# A minibinder against a helical face of Lon protease

A phenylalanine sits in the middle of this site on Lon protease from Pseudomonadota, projecting from a helix next to a patch of strands. Nonpolar residues surround it, with charged ones farther out. The starting design, a 66-residue minibinder, laid its second and third helices against this surface. All complexes described here were modeled, and all binding outcomes were predicted rather than measured.

Target sequence: MNAERSERIEIPALPLRDVVVYPHMVIPLFVGREKSIRCLEAAMDQDKKVLMVAQKDATMDEPGVNDLFSVGTVASILQMLKLPDGTVKVLVEGIQRARITTLADNGEHFSAQAEYLASTSIDEQEQEVMIRTAVNQFDGYIKLNKKIRRKS

Starting binder sequence: GPEAEKIGKKIIEMMKKAKSFKDFFKILRLIIKLYEKFPDEDDLVEYLLRNLQIYLDEFWRRNYGQ

This is the structural model for those sequences.
Amino acid sequence: MNAERSERIEIPALPLRDVVVYPHMVIPLFVGREKSIRCLEAAMDQDKKVLMVAQKDATMDEPGVNDLFSVGTVASILQMLKLPDGTVKVLVEGIQRARITTLADNGEHFSAQAEYLASTSIDEQEQEVMIRTAVNQFDGYIKLNKKIRRKS
Amino acid sequence: GPEAEKIGKKIIEMMKKAKSFKDFFKILRLIIKLYEKFPDEDDLVEYLLRNLQIYLDEFWRRNYGQ
């Protein structure tokens, strides 16, 4: 009998203010917080995977371990570019949802113990929300990217 | 430029033929790749995103409206 099992992982965790990343969603981000940049660098030095998890309060500049939601999305880093102003432009692809079982701050970045959640079909209404969210986030990325280029 | 515009026209044709949310995600990925290759084509890419939303609206209404 085949029983589904949760896979367990240890992975750098990146807090997001008000952006939600879903599986199969490709989304560009601008990352400016030093701890978040270190998180992305650690992921790039390993397997280019990062757990993306929303903050409970989007306005919080320095979230602690208790300020993040307990479910996020494991994503692959497709591109990472450090800009002259110190921010990082990163393109990520959501792979699979995961539940955080332990979240720690190792002094450089957050590190999570997590369990993958079973991949299930997403209903059509949820898929519609996902694609529109991705479009809106990419539109915002373009606008910010234009703003950065014009700052020369 | 002309190369980016040619690719954009192909992407519009894909939007017209899209039959699933999977197709729309594929189209979005192509628009993102286009912008990566031609980062100065902000206006073209924004035009493509506007069209994607229009075709997505039509698809949603036709298949799931009421």

Every replacement was made in the binder, and each variant was compared with its parent, the best design up to that point.

## F to S at position 21

The binder's F21, on helix 2, rested against the target's E124, Q127, E128 and I131. With serine there, the variant was judged a probably worse binder and was set aside. It had no reliable modeled pose. Serine was presumably too small to cover the isoleucine and the nonpolar stems of its neighbors.

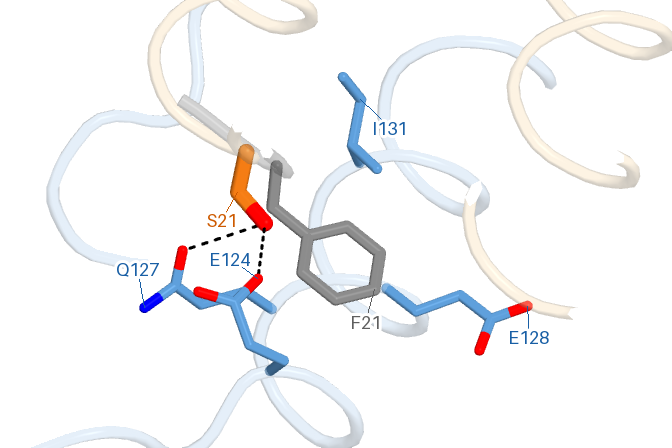
F to S at position 21 beside target E124, Q127, E128 and I131, with the old side chain gray, the new one orange and target residues blue. Each close-up shows one of several predicted models, with close polar atoms joined by dashes; the text counts only contacts that most of the models share.

## K to E at position 33 and Q to K at position 53

The binder's K33 had no lasting contact with the target, while Q53, on helix 3, lay against target V135. The model indicated that the two replacements greatly strengthened the interface, and this variant became the parent.

E33 also made no lasting contact, but K53 stayed on V135 and formed a salt bridge with target D139. Lysine plausibly suited this spot because it combines a nonpolar stem with a positive tip, although neither replacement was tested alone. Elsewhere, binder I32 reached target P28 and binder E36 hydrogen-bonded to target Y141, while binder E46 lost its salt bridge to target K143.

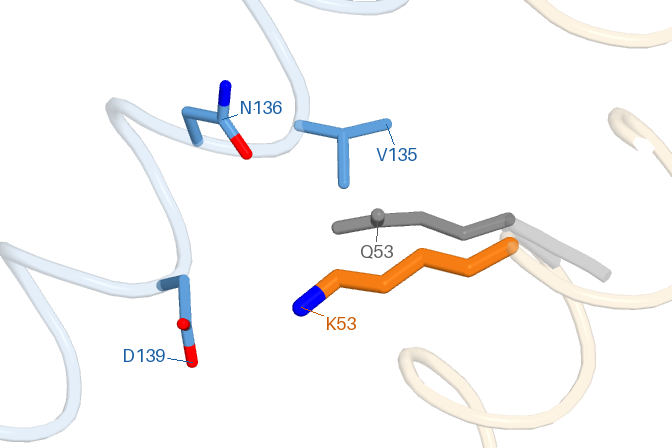
Q to K at position 53, with target V135, N136 and D139.

## D to E at position 42

The binder's D42, on helix 3, lay against target K146 and formed a salt bridge with target R149. Glutamate yielded a binder predicted to grip less firmly than the parent, so aspartate stayed. E42 kept the same partners, and the contacts did not explain the decline.

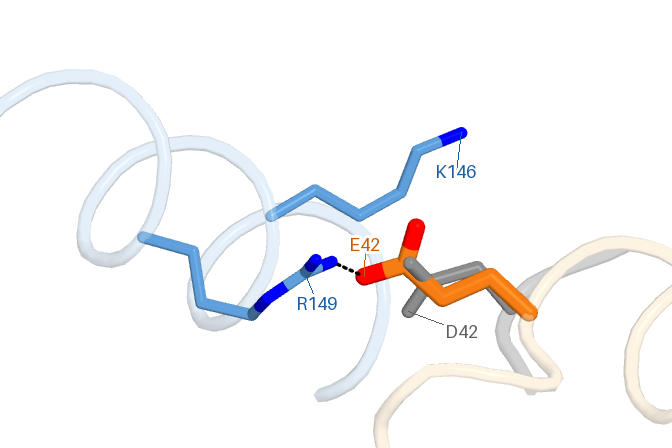
D to E at position 42, with target K146 and R149.

## R to Y at position 29

The binder's R29 reached the target's strands, touching V26 and pairing with E93. Assessed against the parent, the tyrosine variant fell far short in predicted binding and was dropped.

Y29 contacted target V26, L78 and L91, but the salt bridge was gone, as was the hydrogen bond from binder E36 to target Y141. Added nonpolar contact apparently could not make up for leaving E93 without its positive partner.

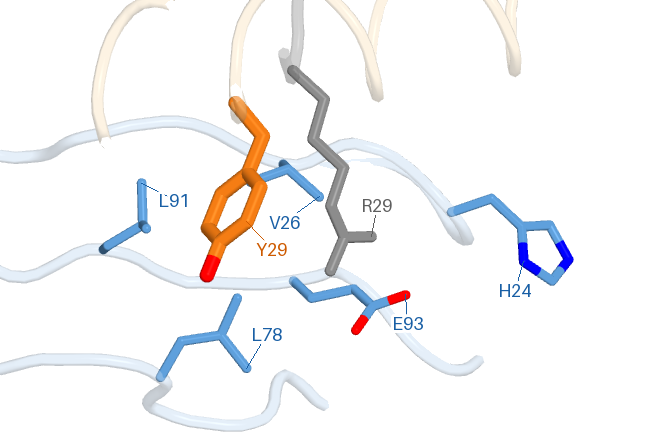
R to Y at position 29, with target H24, V26, L78, L91 and E93.

## F to Y at position 25 and I to L at position 32

The binder's F25 covered target M130 and I131, and its I32 nestled among target V26, P28 and the central phenylalanine, F138. Together the replacements seemed to hurt predicted binding, and neither was kept.

Y25 added a hydrogen bond to the backbone of target I131, and L32 added contact with target L91. Binder L28 traded I131 for F138 on the target. The new contacts brought no net benefit, and this variant could not show which replacement was responsible.

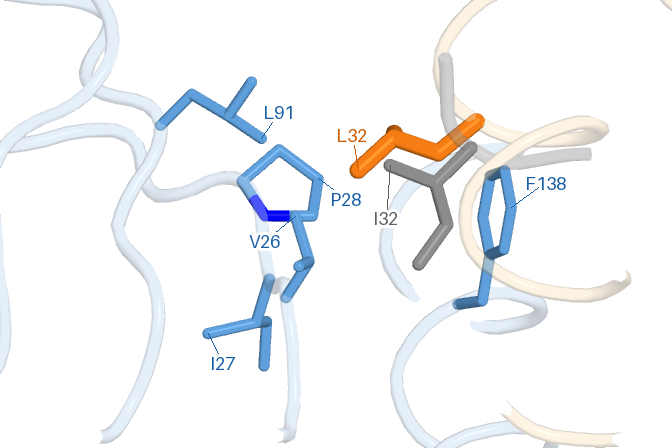
I to L at position 32, with target V26, I27, P28, L91 and F138.

## E to F at position 36

The binder's E36 touched target L91 and hydrogen-bonded to target Y141. When phenylalanine was introduced, predicted binding held about steady, and the parent was retained.

The ring lay against target P28, L91 and Y141, while binder P39 lost its backbone hydrogen bond to target R149 and binder Y35 and V45 each lost some packing. Gains and losses may have canceled, which suggested that glutamate was not essential here.

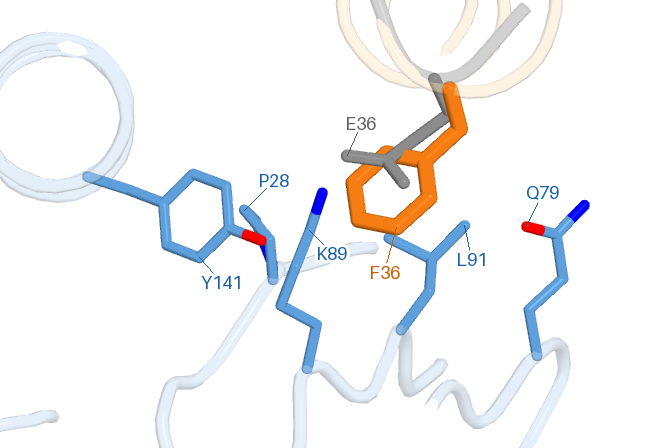
E to F at position 36, with target P28, Q79, K89, L91 and Y141.

## Y to D at position 35 and E to K at position 36

The binder's Y35 spread across target F138, Y141, I142 and N145 and hydrogen-bonded to the asparagine, while E36 met target L91 and Y141. The variant was rated as probably a much worse binder and was discarded.

Modeling gave no dependable arrangement of the complex. Exchanging a broad ring for a short, charged group on a largely nonpolar surface was a likely cause, but the lysine could also have contributed.

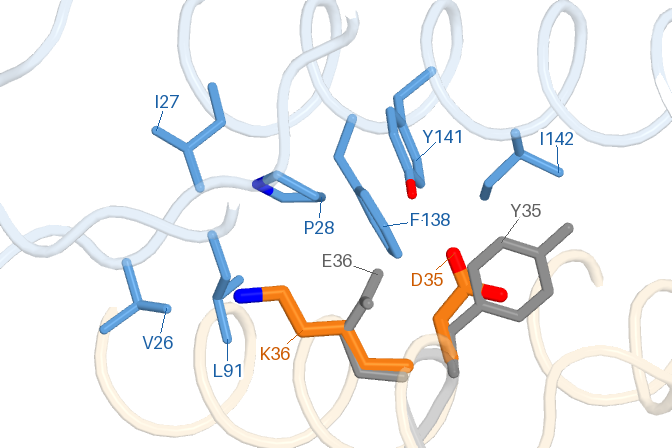
Y to D at position 35 and E to K at position 36, laid onto the parent's pose, with target V26, I27, P28, L91, F138, Y141 and I142.

## I to S at position 32 and W to L at position 60

The binder's I32 touched target V26, P28 and F138, and its W60 covered target E124, Q125 and E128. According to the model, this pair weakened the interface severely, and the parent stood.

S32 touched target L91 and F138 but neither V26 nor P28, and L60 reached only E128. Both side chains had shrunk, probably leaving too little surface buried, though their effects could not be separated.

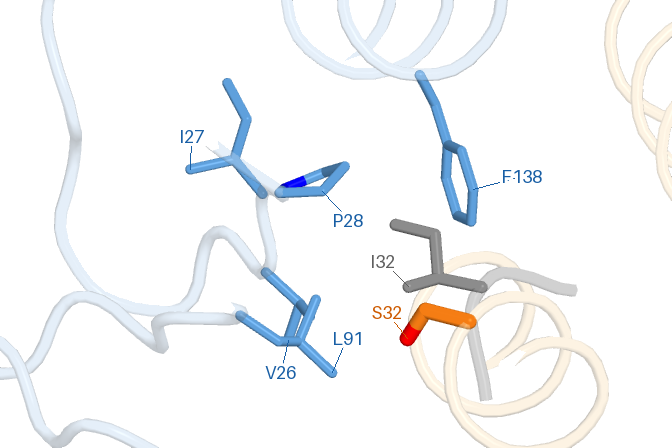
I to S at position 32, with target V26, I27, P28, L91 and F138.

## L to D at position 56

The binder's L56, on helix 3, sat against target I131 and R132. Aspartate gave a binder expected to hold the target far less firmly, and it was rejected.

No pose could be assigned with confidence. Although the arginine offered an opposite charge, a carboxylate here probably removed nonpolar cover from I131 and was costly to strip of water.

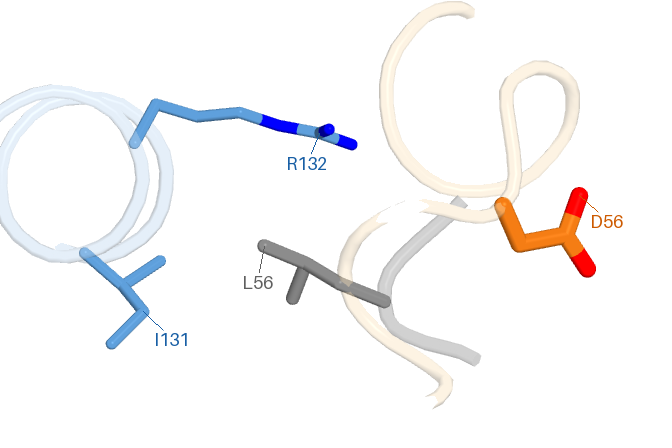
L to D at position 56, laid onto the parent's pose, with target I131 and R132.

## I to L at position 32

The binder's I32, lying against target V26, P28 and F138, was now replaced alone. The leucine variant underperformed the parent in the prediction, so isoleucine remained.

L32 kept target P28 and F138, lost V26, and gained L91 and Y141. Binder L28 again traded target I131 for F138. Since the two isomers are similarly nonpolar, shape was the likely difference. Leucine alone could thus have accounted for the earlier decline when it was paired with tyrosine at position 25.

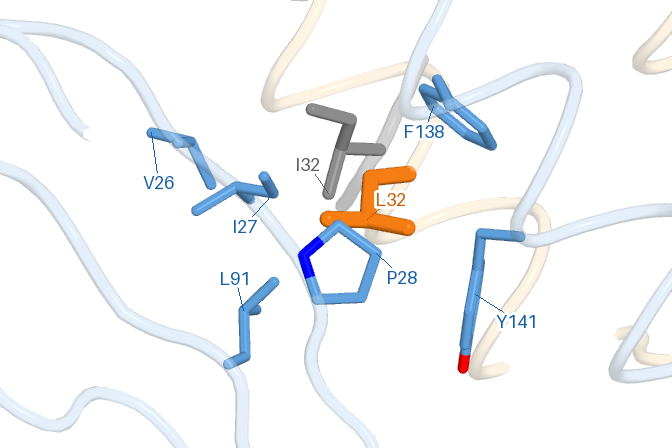
I to L at position 32, with target V26, I27, P28, L91, F138 and Y141.

## E to Y at position 36 and V to T at position 45

The binder's E36 met target L91 and Y141, and its V45 lay against target F138 and I142. The double replacement appeared to do great harm to predicted binding and was not kept.

Both new residues preserved those partners, including the hydrogen bond to Y141, although binder I32, Y35 and W60 each lost some packing. Because a ring had been tolerated at position 36, threonine's hydroxyl against nonpolar side chains was a reasonable suspect, but an unproven one.

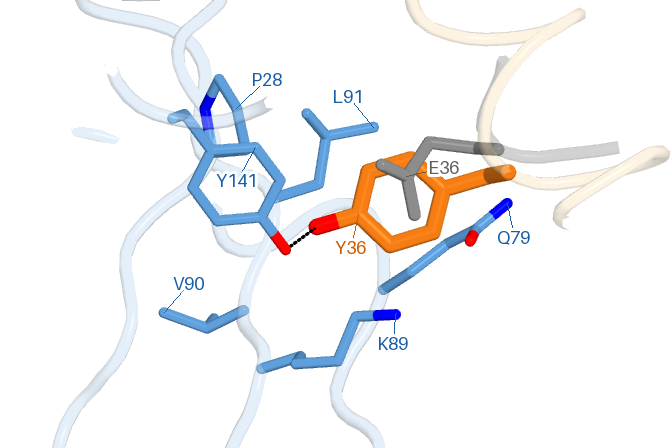
E to Y at position 36, with target P28, Q79, K89, V90, L91 and Y141.

## L to F at position 56

The binder's L56 contacted target I131 and R132. When phenylalanine took its place, predicted binding improved, and the variant became the parent.

F56 kept both partners and extended to target E128, although binder L28 lost touch with target I131. A broad ring probably covered the isoleucine and the stems of the charged residues more fully. Together with the aspartate result, this pointed to a preference for nonpolar bulk.

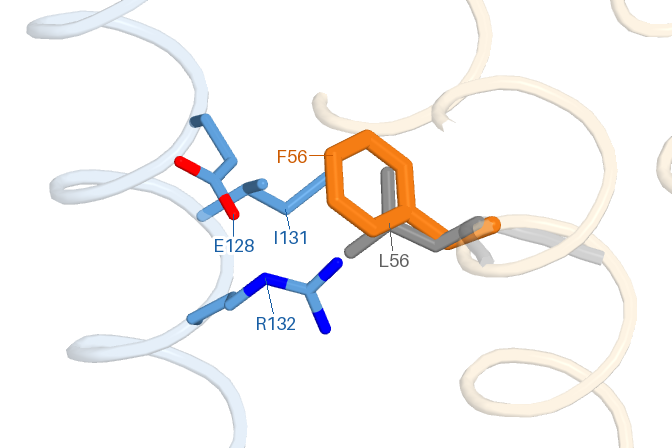
L to F at position 56, with target E128, I131 and R132.

## L to H at position 52

The binder's L52 only grazed target V135. Histidine was classed as a probably neutral replacement, and leucine was retained. H52 merely brushed target I131 and V135, so the position probably contributed little with either side chain.

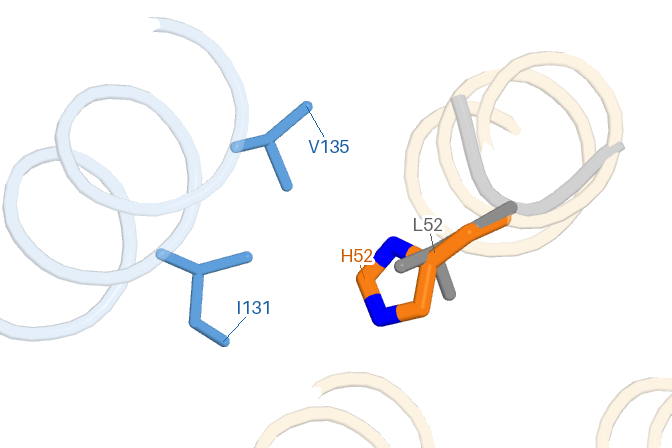
L to H at position 52, with target I131 and V135.

## L to M at position 28, R to L at position 29 and E to P at position 36

The binder's L28 lay on target A134 and V135, R29 met target V26 and E93, and E36 met target L91 and Y141. The model reported a much weaker interface, and all three replacements were abandoned.

No trustworthy pose emerged. Leucine could not pair with E93, proline may have distorted helix 2, and methionine may have fitted differently, but the blame could not be apportioned.

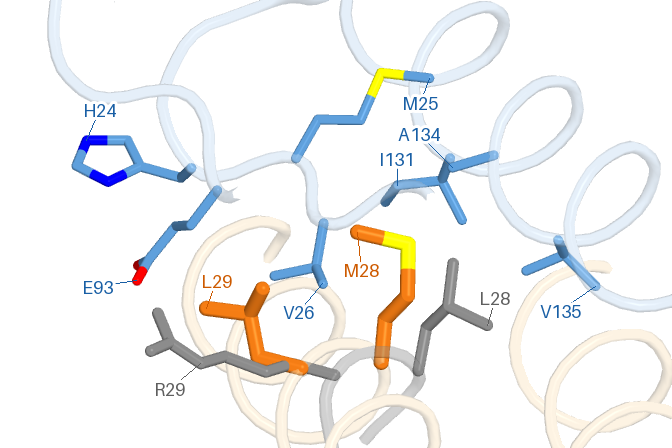
L to M at position 28 and R to L at position 29, with target H24, M25, V26, E93, I131, A134 and V135.

## E to M at position 36, D to Y at position 40 and V to I at position 45

The binder's E36 contacted target L91 and Y141, its loop residue D40 scarcely reached target R149, and its V45 touched target F138 and I142. These replacements yielded a binder predicted to grip more firmly, and all were carried into the new parent.

M36 stayed on L91 without the hydrogen bond to Y141, Y40 settled against R149, and I45 kept the valine's partners with a larger side chain. Greater nonpolar coverage was a plausible explanation, though no single replacement could be credited.

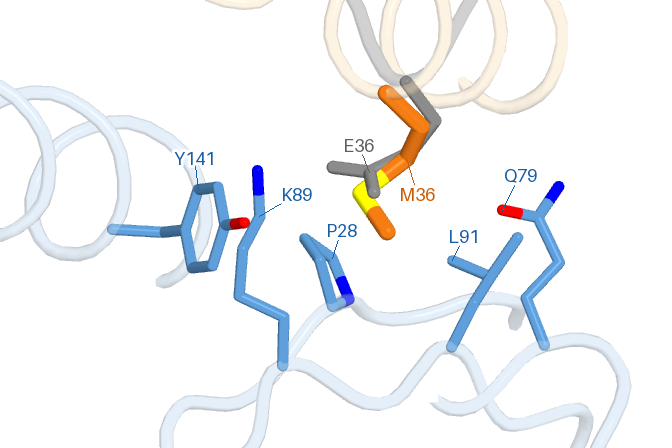
E to M at position 36, with target P28, Q79, K89, L91 and Y141.

## F to M at position 25, K to R at position 53 and F to L at position 56

The binder's F25 covered target M130 and I131, K53 met target V135 and D139, and F56 spanned target E128, I131 and R132. On assessment, the variant trailed the parent in predicted binding and was set aside.

The new methionine exchanged target M130 for the target's own M25. R53 kept the salt bridge and added a hydrogen bond to target N136, while L56 lost target E128. Undoing the favorable replacement at position 56 probably contributed, but the other two were not isolated.

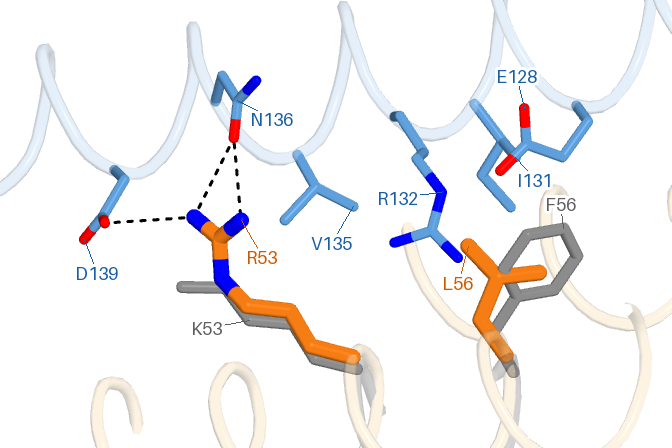
K to R at position 53 and F to L at position 56, with target E128, I131, R132, V135, N136 and D139.

## I to K at position 32, I to S at position 45 and Y to H at position 64

The binder's I32 touched target P28 and F138, I45 touched target F138 and I142, and Y64 rested on target E124. The combination seemed to damage predicted binding badly, and the parent was kept.

K32 exchanged target P28 for V26, S45 hardly reached I142, and H64 added a hydrogen bond to E124. Binder I45 had been one of several residues covering target F138, and both that contact and the one from binder I31 disappeared. Thinner, more polar packing around this ring was the likeliest explanation.

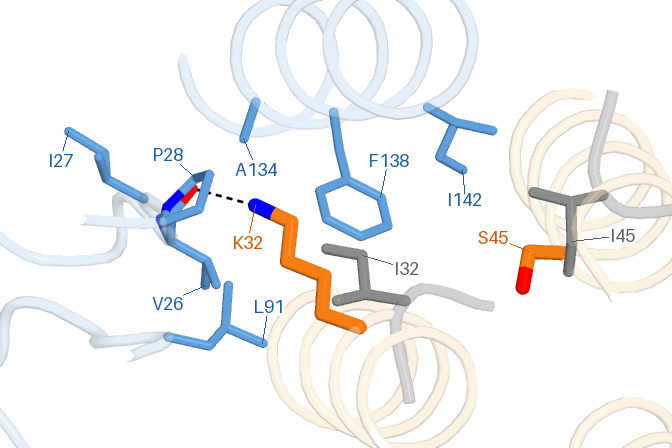
I to K at position 32 and I to S at position 45, with target V26, I27, P28, L91, A134, F138 and I142.

## R to K at position 29, K to E at position 53 and W to Y at position 60

The binder's R29 paired with target E93, K53 paired with target D139, and W60 covered target E124, Q125 and E128. When the three replacements were introduced, predicted binding declined sharply, and none was adopted.

K29 preserved its salt bridge, whereas E53 lost the pairing with D139 and put a like charge nearby. Y60 hydrogen-bonded to E128 but left E124 and Q125. The charge reversal and the smaller ring may both have contributed.

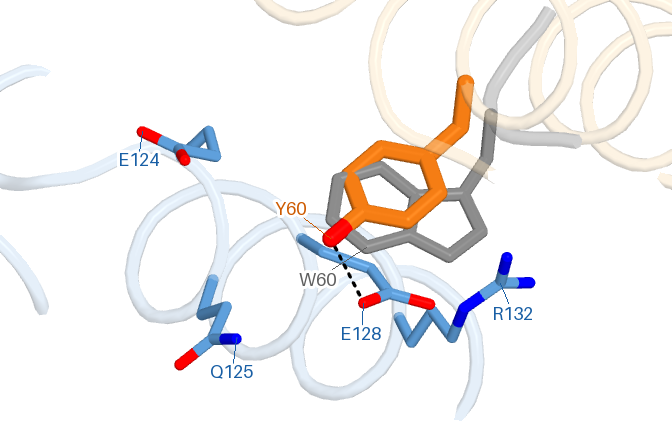
W to Y at position 60, with target E124, Q125, E128 and R132.

## The final design

The best design carried six replacements: K to E at position 33, E to M at position 36, D to Y at position 40, V to I at position 45, Q to K at position 53 and L to F at position 56. It was predicted to bind far better than the starting design, and its interface was modeled with confidence.

Final binder sequence: GPEAEKIGKKIIEMMKKAKSFKDFFKILRLIIELYMKFPYEDDLIEYLLRNLKIYFDEFWRRNYGQ

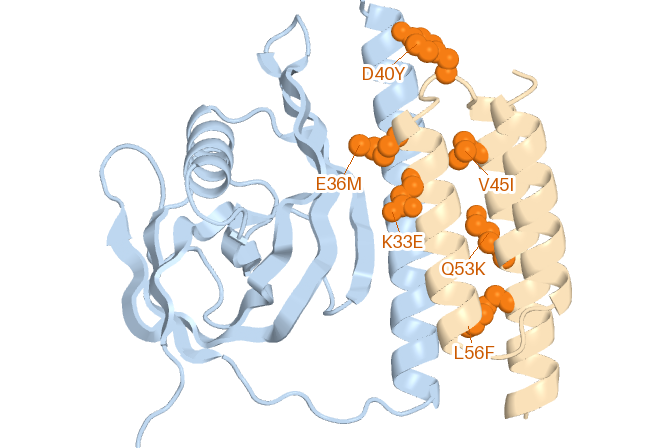
The whole final complex, with the target pale blue, the binder pale orange and the side chains that differ from the start as orange spheres.

## What this target wants from a binder

The predictions favored close nonpolar packing around target F138, supplied by binder I31, I32, Y35, I45 and L49, with isoleucine preferred to leucine at position 32. Around target I131 they favored phenylalanine at binder positions 21 and 56, and the best design also kept F25 there and W60 over target E124, Q125 and E128.

At the edges, the predictions favored complementary charges: binder R29 with target E93, K53 with target D139, and D42, rather than glutamate, with target R149. Binder E46 and D57 also paired with target K146 and R132, but were never varied. Positions 36 and 52 each tolerated a different kind of side chain.

The predictions disfavored small polar or charged residues at binder positions 21 and 56 and, on the evidence of combined replacements, at 32, 35 and 45. They also disfavored variants that gave up the positive charge at position 29 or 53, even where new packing or hydrogen bonds appeared.